Client: The target is a nucleotidyltransferase: MVIRNKLSWNSIEEVNRDFGSCLYDLQNFKILYDKEEMPELWARYIKEGFKSYMVSFLELTKAMLYYKSIDLNIKSKNFYDYLLACEYHNLLPKNSSIVIETLRKLRNDDSHGYDIPQFEDMYELFTENEEVFVSIRNSCKK

The starting nanobody, numbered sequentially, is: DVQLVESGGGLVQPGGSLRLSCAASESIRGMALLAWYRQGPGEQRELVAVIFKRGRLLYADSVKGRFTISRDNAKNMVYLLMSNLRPEDTAVYYCNRVGREPWGQGTQVTVSS

Predicted complex (target, then binder):
């Protein structure tokens, strides 16, 4: 399976810029959320924004890998196998494949509906793995 | 650092069941993401199941419908109930927090006729 760039980013330079902005926004959300400096109504809207930035982080990771792997002819059975191959080729940091796959499955999970809020699970995936998110972002600069 | 120790593996016939256990050295109540992984012969370690502290369950496609992850915060335990086992489920199974090192020794599951 090959990750396809749907033309959201026309170059690795555009990916790198947006990757940096995305991570910065996720990290600032964490700072503000931990301090409880938001009105309750704004907190609800910003939670939806955080989820959108987590999804964007996943898509930026896929776009980065597209540009960095184009000459490697990676063959894989599925998306997770592709992530493991990218990690093997040092396009992703150690332990990052599992974090990205967890994010992908969390984004795609419709089996829990609204019974289990998605924001808190995404927030804790980020906060427990922030160093991995930073390392993934830094892989784009290489 | 939290230690997570796996147990409960063994030799089973195809179609059989096993329950794996993972004992944590600290309270798991505050651990948001706990997971089971496996590594088959000559393969890379792969994600099997994730349980979030709020009850969300995520599974690899190859085990969905056959495996059930659970946690018991009072006993500091994570479980993997494996049903309808197949030879391709043969692997060393590991329990860990998502994205963390180090790994424990794991517990061997062998499914053989």
């Amino acid at each position: 399976m090959v990750i396809r760039n749907k033309l959201s980013w026309n170059s690795i330079e555009e990916v790198n810029r947006d990757f940096g902005s995305c991570l910065y926004d996720l990290q600032n959300f964490k700072i503000l959320y931990d301090k409880e400096e938001m009105p309750e109504l704004w907190a609800r809207y910003i939670k939806e924004g955080f989820k959108s930035y987590m999804v964007s982080f996943l898509e930026l990771t896929k776009a980065m890998l597209y540009y960095k792997s184009i000459d490697l002819n990676i063959k894989s059975k599925n998306f997770y196998d592709y992530l493991l191959a990218c990690e093997y080729h040092n396009l992703l940091p150690k332990n990052s494949s599992i974090v990205i796959e967890t994010l992908r499955k969390l984004r795609n999970d419709d089996s829990h509906g609204y019974d289990i809020p998605q924001f808190e699970d995404m927030y804790e995936l980020f906060t427990e793995n922030e160093e991995v998110f930073v390392s993934i972002r830094n892989s784009c600069k290489k | 650092d939290v230690q997570l120790v796996e147990s409960g593996g063994g030799l089973v016939q195809p179609g059989g069941s096993l329950r794996l256990s993972c004992a944590a050295s600290e309270s798991i109540r505050g651990m948001a993401l706990l997971a089971w992984y496996r590594q088959g012969p000559g393969e890379q370690r792969e994600l099997v199941a994730v349980i979030f502290k709020r009850g969300r369950l995520l599974y690899a496609d190859s085990v969905k419908g056959r495996f059930t992850i659970s946690r018991d915060n009072a006993k500091n335990m994570v479980y993997l109930l494996m049903s309808n086992l197949r030879p391709e489920d043969t692997a060393v199974y590991y329990c860990n927090r998502v994205g963390r090192e180090p790994w424990g020794q794991g517990t061997q599951v062998t499914v053989s006729s």

Consultant: Every structure and outcome discussed here is computed rather than measured.

Client: The first trial is F52S in the binder's CDR2, where phenylalanine rests against target L106 and D121. What happens?

Consultant: Predicted binding is about the same, so the parent sequence, our running best, stays. Serine hydrogen-bonds to D121, perhaps offsetting the lost packing.

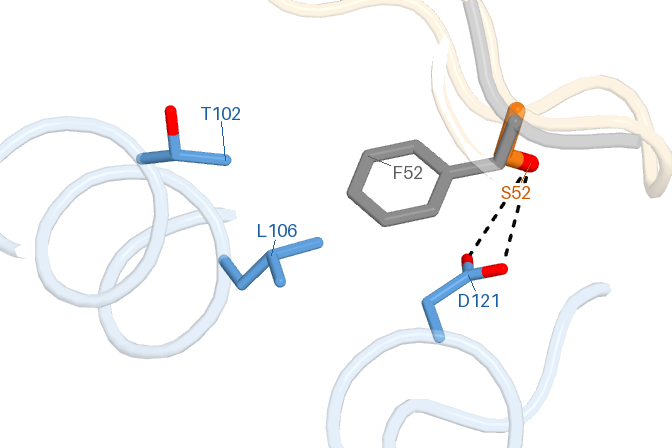
F52S near target T102, L106 and D121, with the old side chain gray, the new one orange and target residues blue. Only one of the repeated predictions is pictured each time, with dashes for its possible hydrogen bonds; the discussion ignores those that don't recur across predictions.

Client: What about R54Y with Y59I? Binder R54 touches target E120 and salt-bridges E124, while Y59 makes a backbone hydrogen bond to target K105.

Consultant: The pair is expected to reduce affinity sharply and is dropped. No reliable pose emerges. Removing a positive charge beside acidic residues may hurt, but neither substitution is isolated.

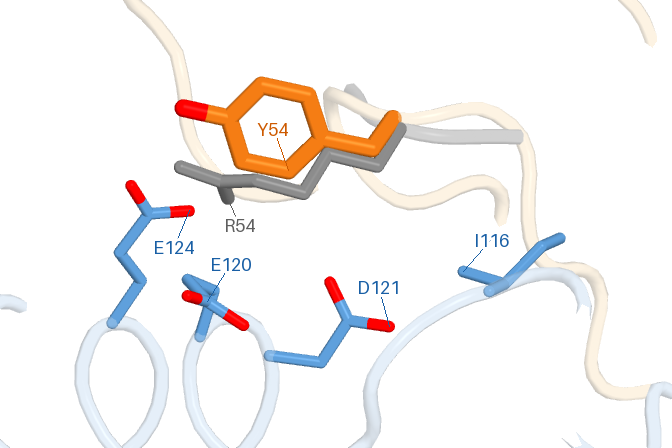
R54Y, overlaid on the parent's pose, near target E120, D121 and E124.

Client: And L58M with E101S? Binder L58 lies against target K105, L106 and D109; E101, in CDR3, touches target K94 and hydrogen-bonds to N95.

Consultant: Predicted binding is weaker, so neither is kept. M58 loses D109, and S101 holds only N95. The backbone bonds from binder L57 and Y59 also disappear, suggesting a loosened CDR2.

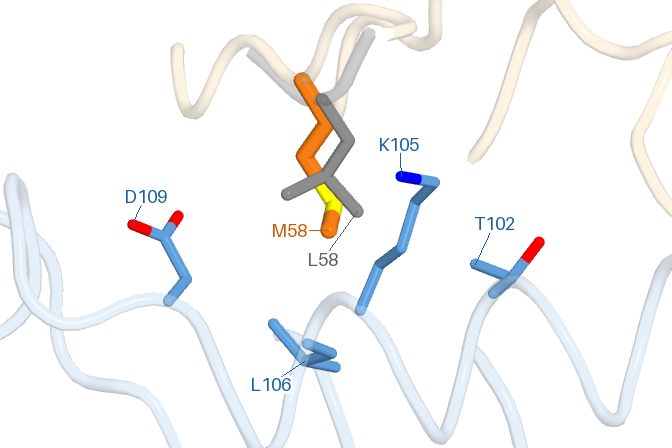
L58M beside target K105, L106 and D109.

Client: Next come G30S and G55H. Binder G30, in CDR1, grazes target E128, and G55 grazes target H112 and I116.

Consultant: These are expected to reduce affinity, and the parent sequence stands. Both new residues remain marginal, so contacts don't explain it. Either loop might need glycine's flexibility.

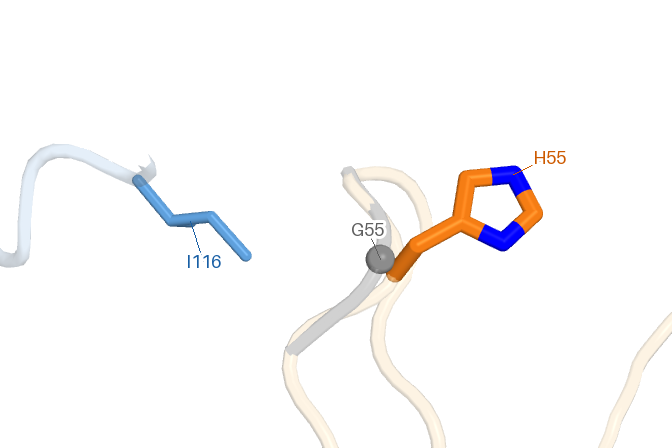
G55H beside target I116.

Client: How does R54Q fare, replacing the arginine paired with target E124?

Consultant: Predicted binding is much weaker, and it is discarded. Glutamine only brushes target E120, D121 and E124. The binder shifts, losing its K53 salt bridge to E124 and A32 backbone bond to E128. A neutral amide apparently cannot anchor this acidic patch.

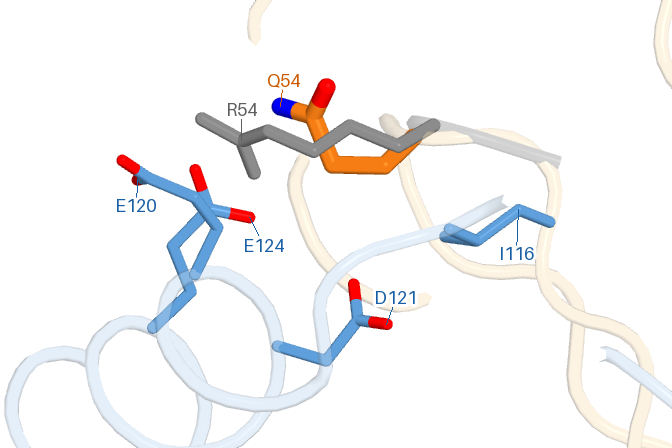
R54Q near target E120, D121 and E124.

Client: What of L58F with Y59N? The leucine contacts target K105, L106 and D109, and the tyrosine has that backbone bond to K105.

Consultant: Together they are expected to reduce affinity, so the parent sequence remains. F58 keeps all three contacts and binder L47 reaches target Y80, but N59 loses the K105 bond, which may outweigh the gains.

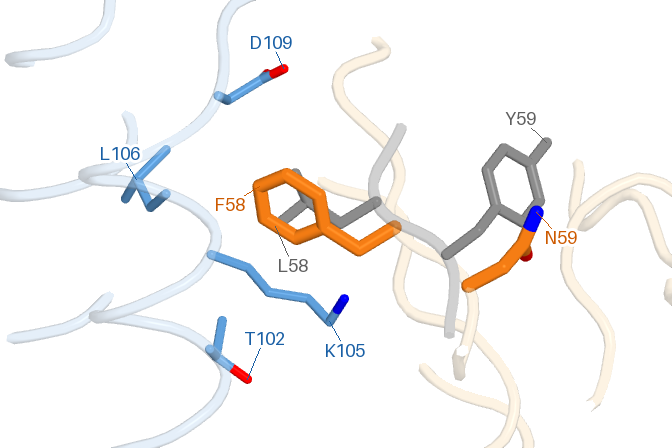
L58F and Y59N near target K105, L106 and D109.

Client: Now R56L. This binder arginine salt-bridges target D109 and D121, lies against L106, H112 and I116, and hydrogen-bonds to the I116 backbone.

Consultant: Predicted binding is far weaker, and leucine is rejected. The model finds no dependable placement, probably because a hydrocarbon side chain can replace neither the salt bridges nor the hydrogen bond.

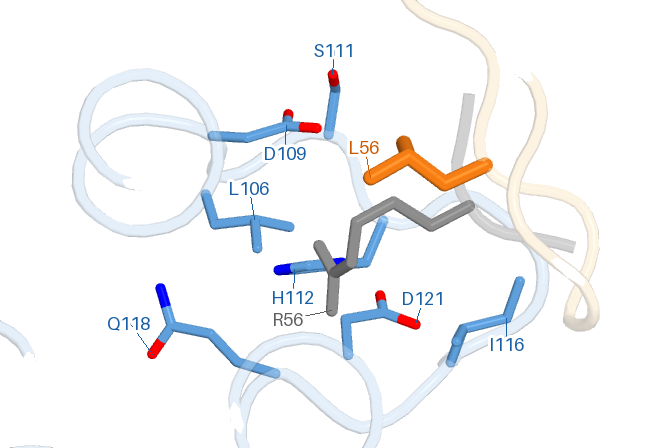
R56L among target D109, H112, I116 and D121.

Client: And L33M in CDR1, where leucine sits against target E124 and L125?

Consultant: It is expected to enhance affinity, and the variant becomes the parent sequence. Methionine touches L125 and E128, although binder A32 loses its backbone bond to E128. An unbranched side chain may fit more easily against this helix.

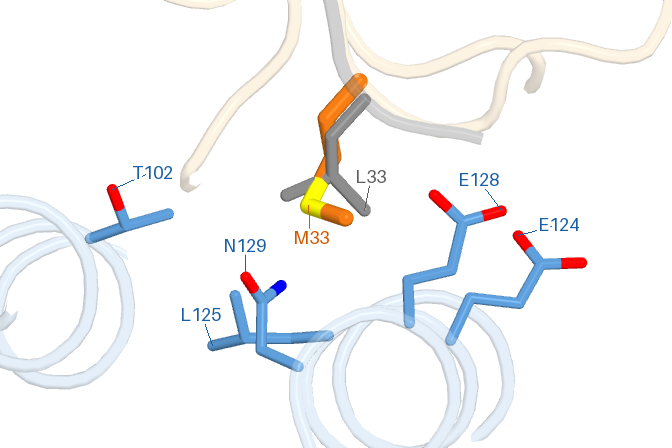
L33M beside target E124, L125 and E128.

Client: What about L58I with R100A? Binder L58 meets target K105, L106 and D109, and R100 now salt-bridges target E128.

Consultant: Predicted binding is weaker, so both are left behind. I58 loses D109, A100 has no lasting contact, and binder Y59 loses its K105 bond. New framework contacts with target Y80 and I98 apparently don't compensate.

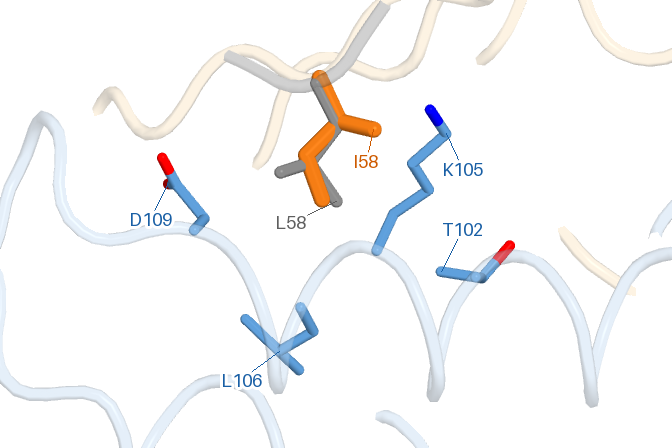
L58I near target K105, L106 and D109.

Client: Next is L57T, where the binder's leucine makes a backbone hydrogen bond to target H112.

Consultant: This is expected to reduce affinity, leaving the parent sequence unchanged. T57 loses the bond and merely skims target D109 and H112. Branching close to the backbone may alter the local shape.

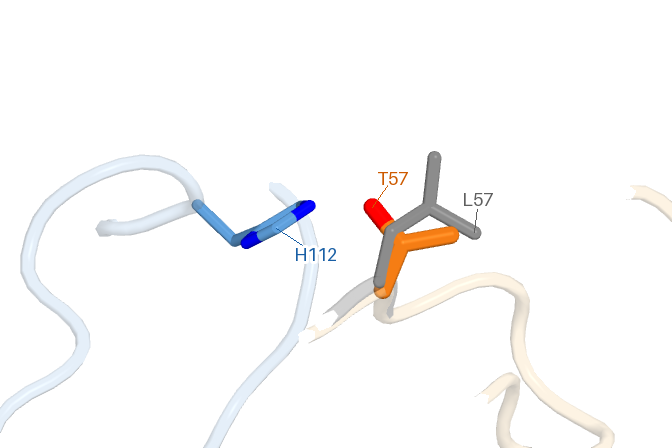
L57T beside target H112.

Client: And F52Y with L57Q? Binder F52 contacts target L106 and D121, and L57 supplies the H112 bond.

Consultant: Predicted binding is much weaker, and the pair is dropped. No trustworthy pose results. Tyrosine's hydroxyl could crowd the site, or glutamine could unsettle the loop; this trial cannot separate them.

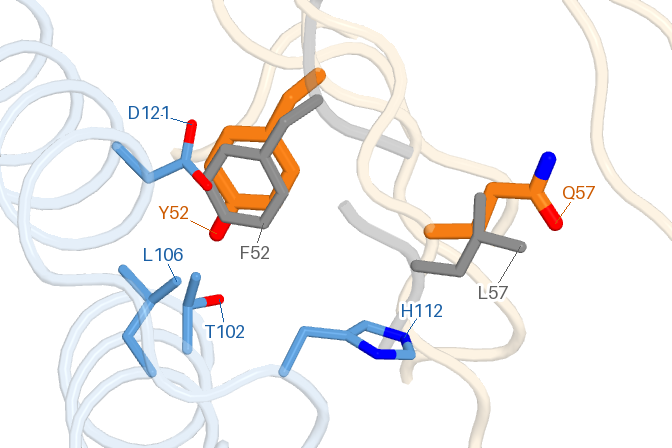
F52Y and L57Q near target L106, H112 and D121.

Client: How about R56K with R100W? Binder R56 keeps its network around target D109 and D121, now also reaching Q118 and the P117 backbone. R100 pairs with target E128.

Consultant: A large reduction in affinity is expected, so neither is adopted. The placement becomes uncertain. Lysine keeps the charge but offers fewer hydrogen bonds than arginine, though the bulky tryptophan could also be responsible.

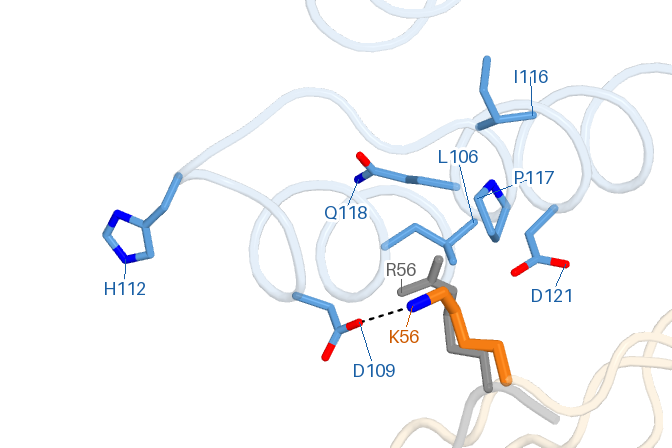
R56K near target D109, P117, Q118 and D121.

Client: Now M33A with L57T. Binder M33 leans on target L125 and E128, and L57 bonds to target H112.

Consultant: Predicted binding is stronger, and both enter the parent sequence. A33 makes no consistent contact, and T57 only skims the target. However, binder A32 regains its E128 bond, R97 salt-bridges E128, and R45 makes a backbone bond to target Y80. Since L57T alone was unfavorable, M33A probably drives the gain, perhaps by letting its neighbors settle closer.

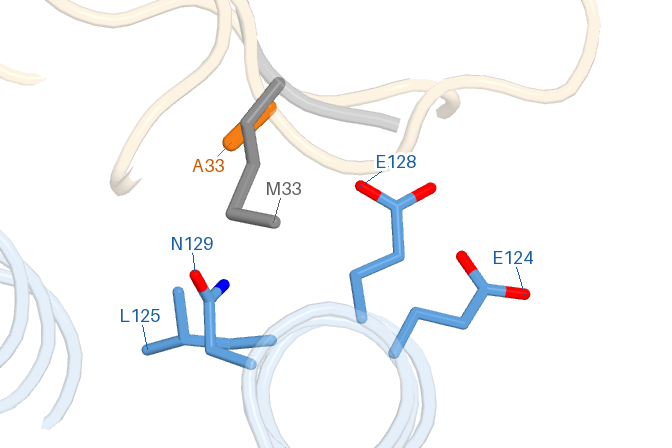
M33A near target E124, L125 and E128.

Client: What does R100A do alone? That binder arginine now hydrogen-bonds to the target's E128 backbone.

Consultant: Affinity is expected to stay about level, and the parent sequence is retained. Alanine makes no persistent contact, so that bond seems dispensable here, perhaps because binder A32 and R97 also engage E128 in the parent.

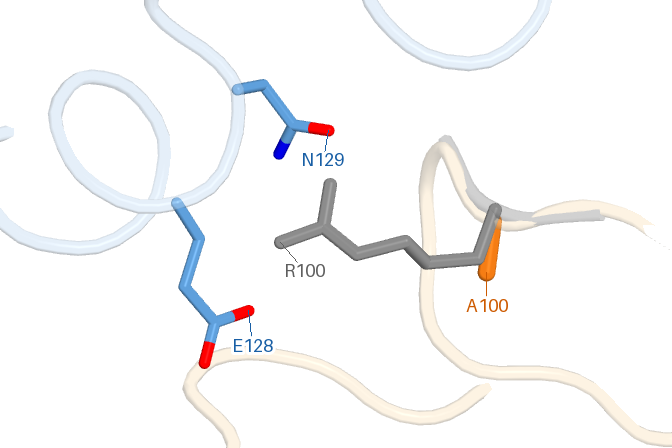
R100A near target E128 and N129.

Client: And R56V, replacing the arginine that bridges target D109 and D121 and bonds to the I116 and P117 backbones?

Consultant: Predicted binding is far weaker, so arginine stays. Valine hardly reaches either aspartate, and binder R54 trades its D121 salt bridge for one with E120. As with leucine, the missing charge and hydrogen bonds are the likely cause.

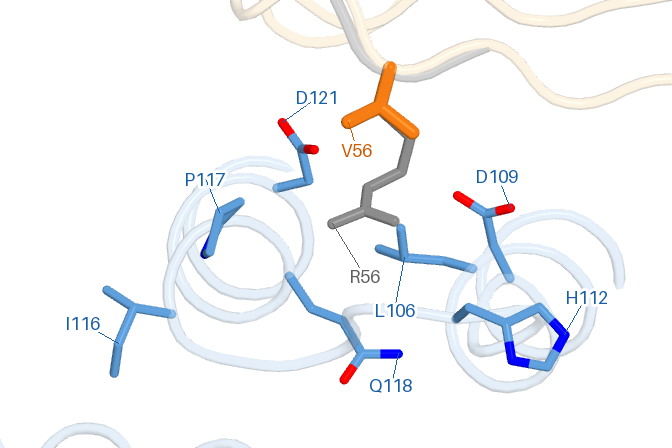
R56V among target D109, I116, P117 and D121.

Client: What about F52I, at the ring lying against target L106 and D121?

Consultant: It is expected to reduce affinity greatly and is not kept. Isoleucine touches only D121, while binder R54 loses its D121 bridge and R56 its P117 bond. Isoleucine offers neither phenylalanine's reach to L106 nor serine's hydrogen bond, which may explain the difference.

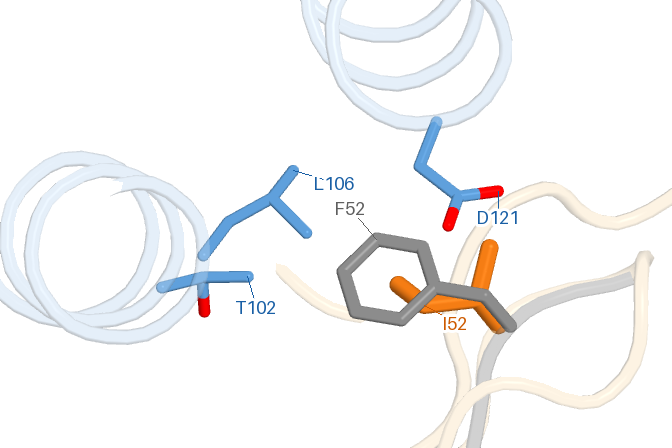
F52I near target T102, L106 and D121.

Client: And R54Y alone? In this parent, binder R54 touches target E120 and salt-bridges both D121 and E124.

Consultant: Predicted binding is much weaker, so the parent sequence holds. Tyrosine keeps the E120 contact but loses both bridges, and the binder's bonds to target Y80 and P117 disappear. Together with glutamine's result, this suggests the position needs positive charge.

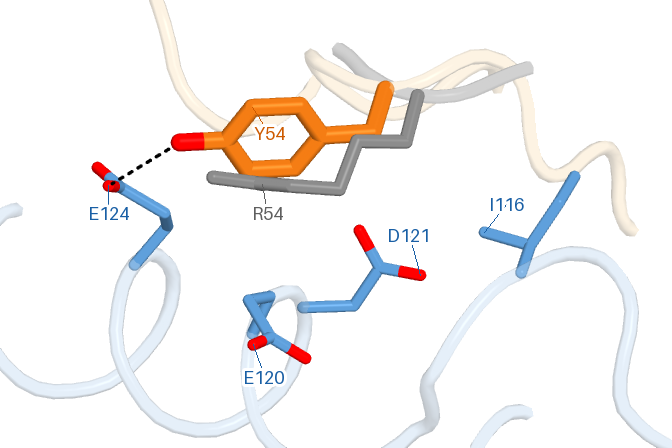
R54Y beside target E120, D121 and E124.

Client: Which design is best overall?

Consultant: The one carrying L33A and L57T relative to the start. Its predicted binding is far stronger, and its interface is modelled with confidence: DVQLVESGGGLVQPGGSLRLSCAASESIRGMAALAWYRQGPGEQRELVAVIFKRGRTLYADSVKGRFTISRDNAKNMVYLLMSNLRPEDTAVYYCNRVGREPWGQGTQVTVSS

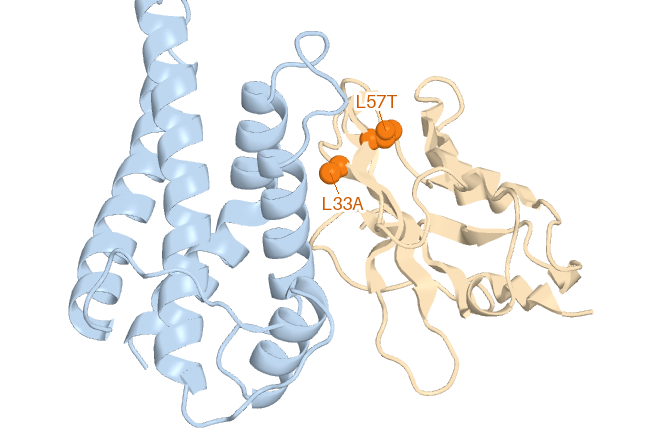
The final complex, with the target pale blue, the binder pale orange and side chains differing from the start as orange spheres.

Client: So what does this target want from a binder?

Consultant: The predictions favor a positively charged CDR2 facing the target's acidic helices. That means arginine at binder 56, spanning target D109 and D121 and bonding to the adjoining loop, and arginine at 54, pairing with D121 and E124. Binder K53 and R97 add salt bridges, and framework Y37 and W103 cover target I98, though none of those four was varied.

They also favor phenylalanine at binder 52, with serine tolerated, and a small residue at 33, apparently leaving room near target E128. Binder L58 and Y59 are best kept against target K105, although they were only changed in paired substitutions. R100 looks optional.

They disfavor neutral replacements at binder 54 or 56, isoleucine at 52, and side chains added at G30 and G55 together. Threonine at 57 is favored only alongside alanine at 33.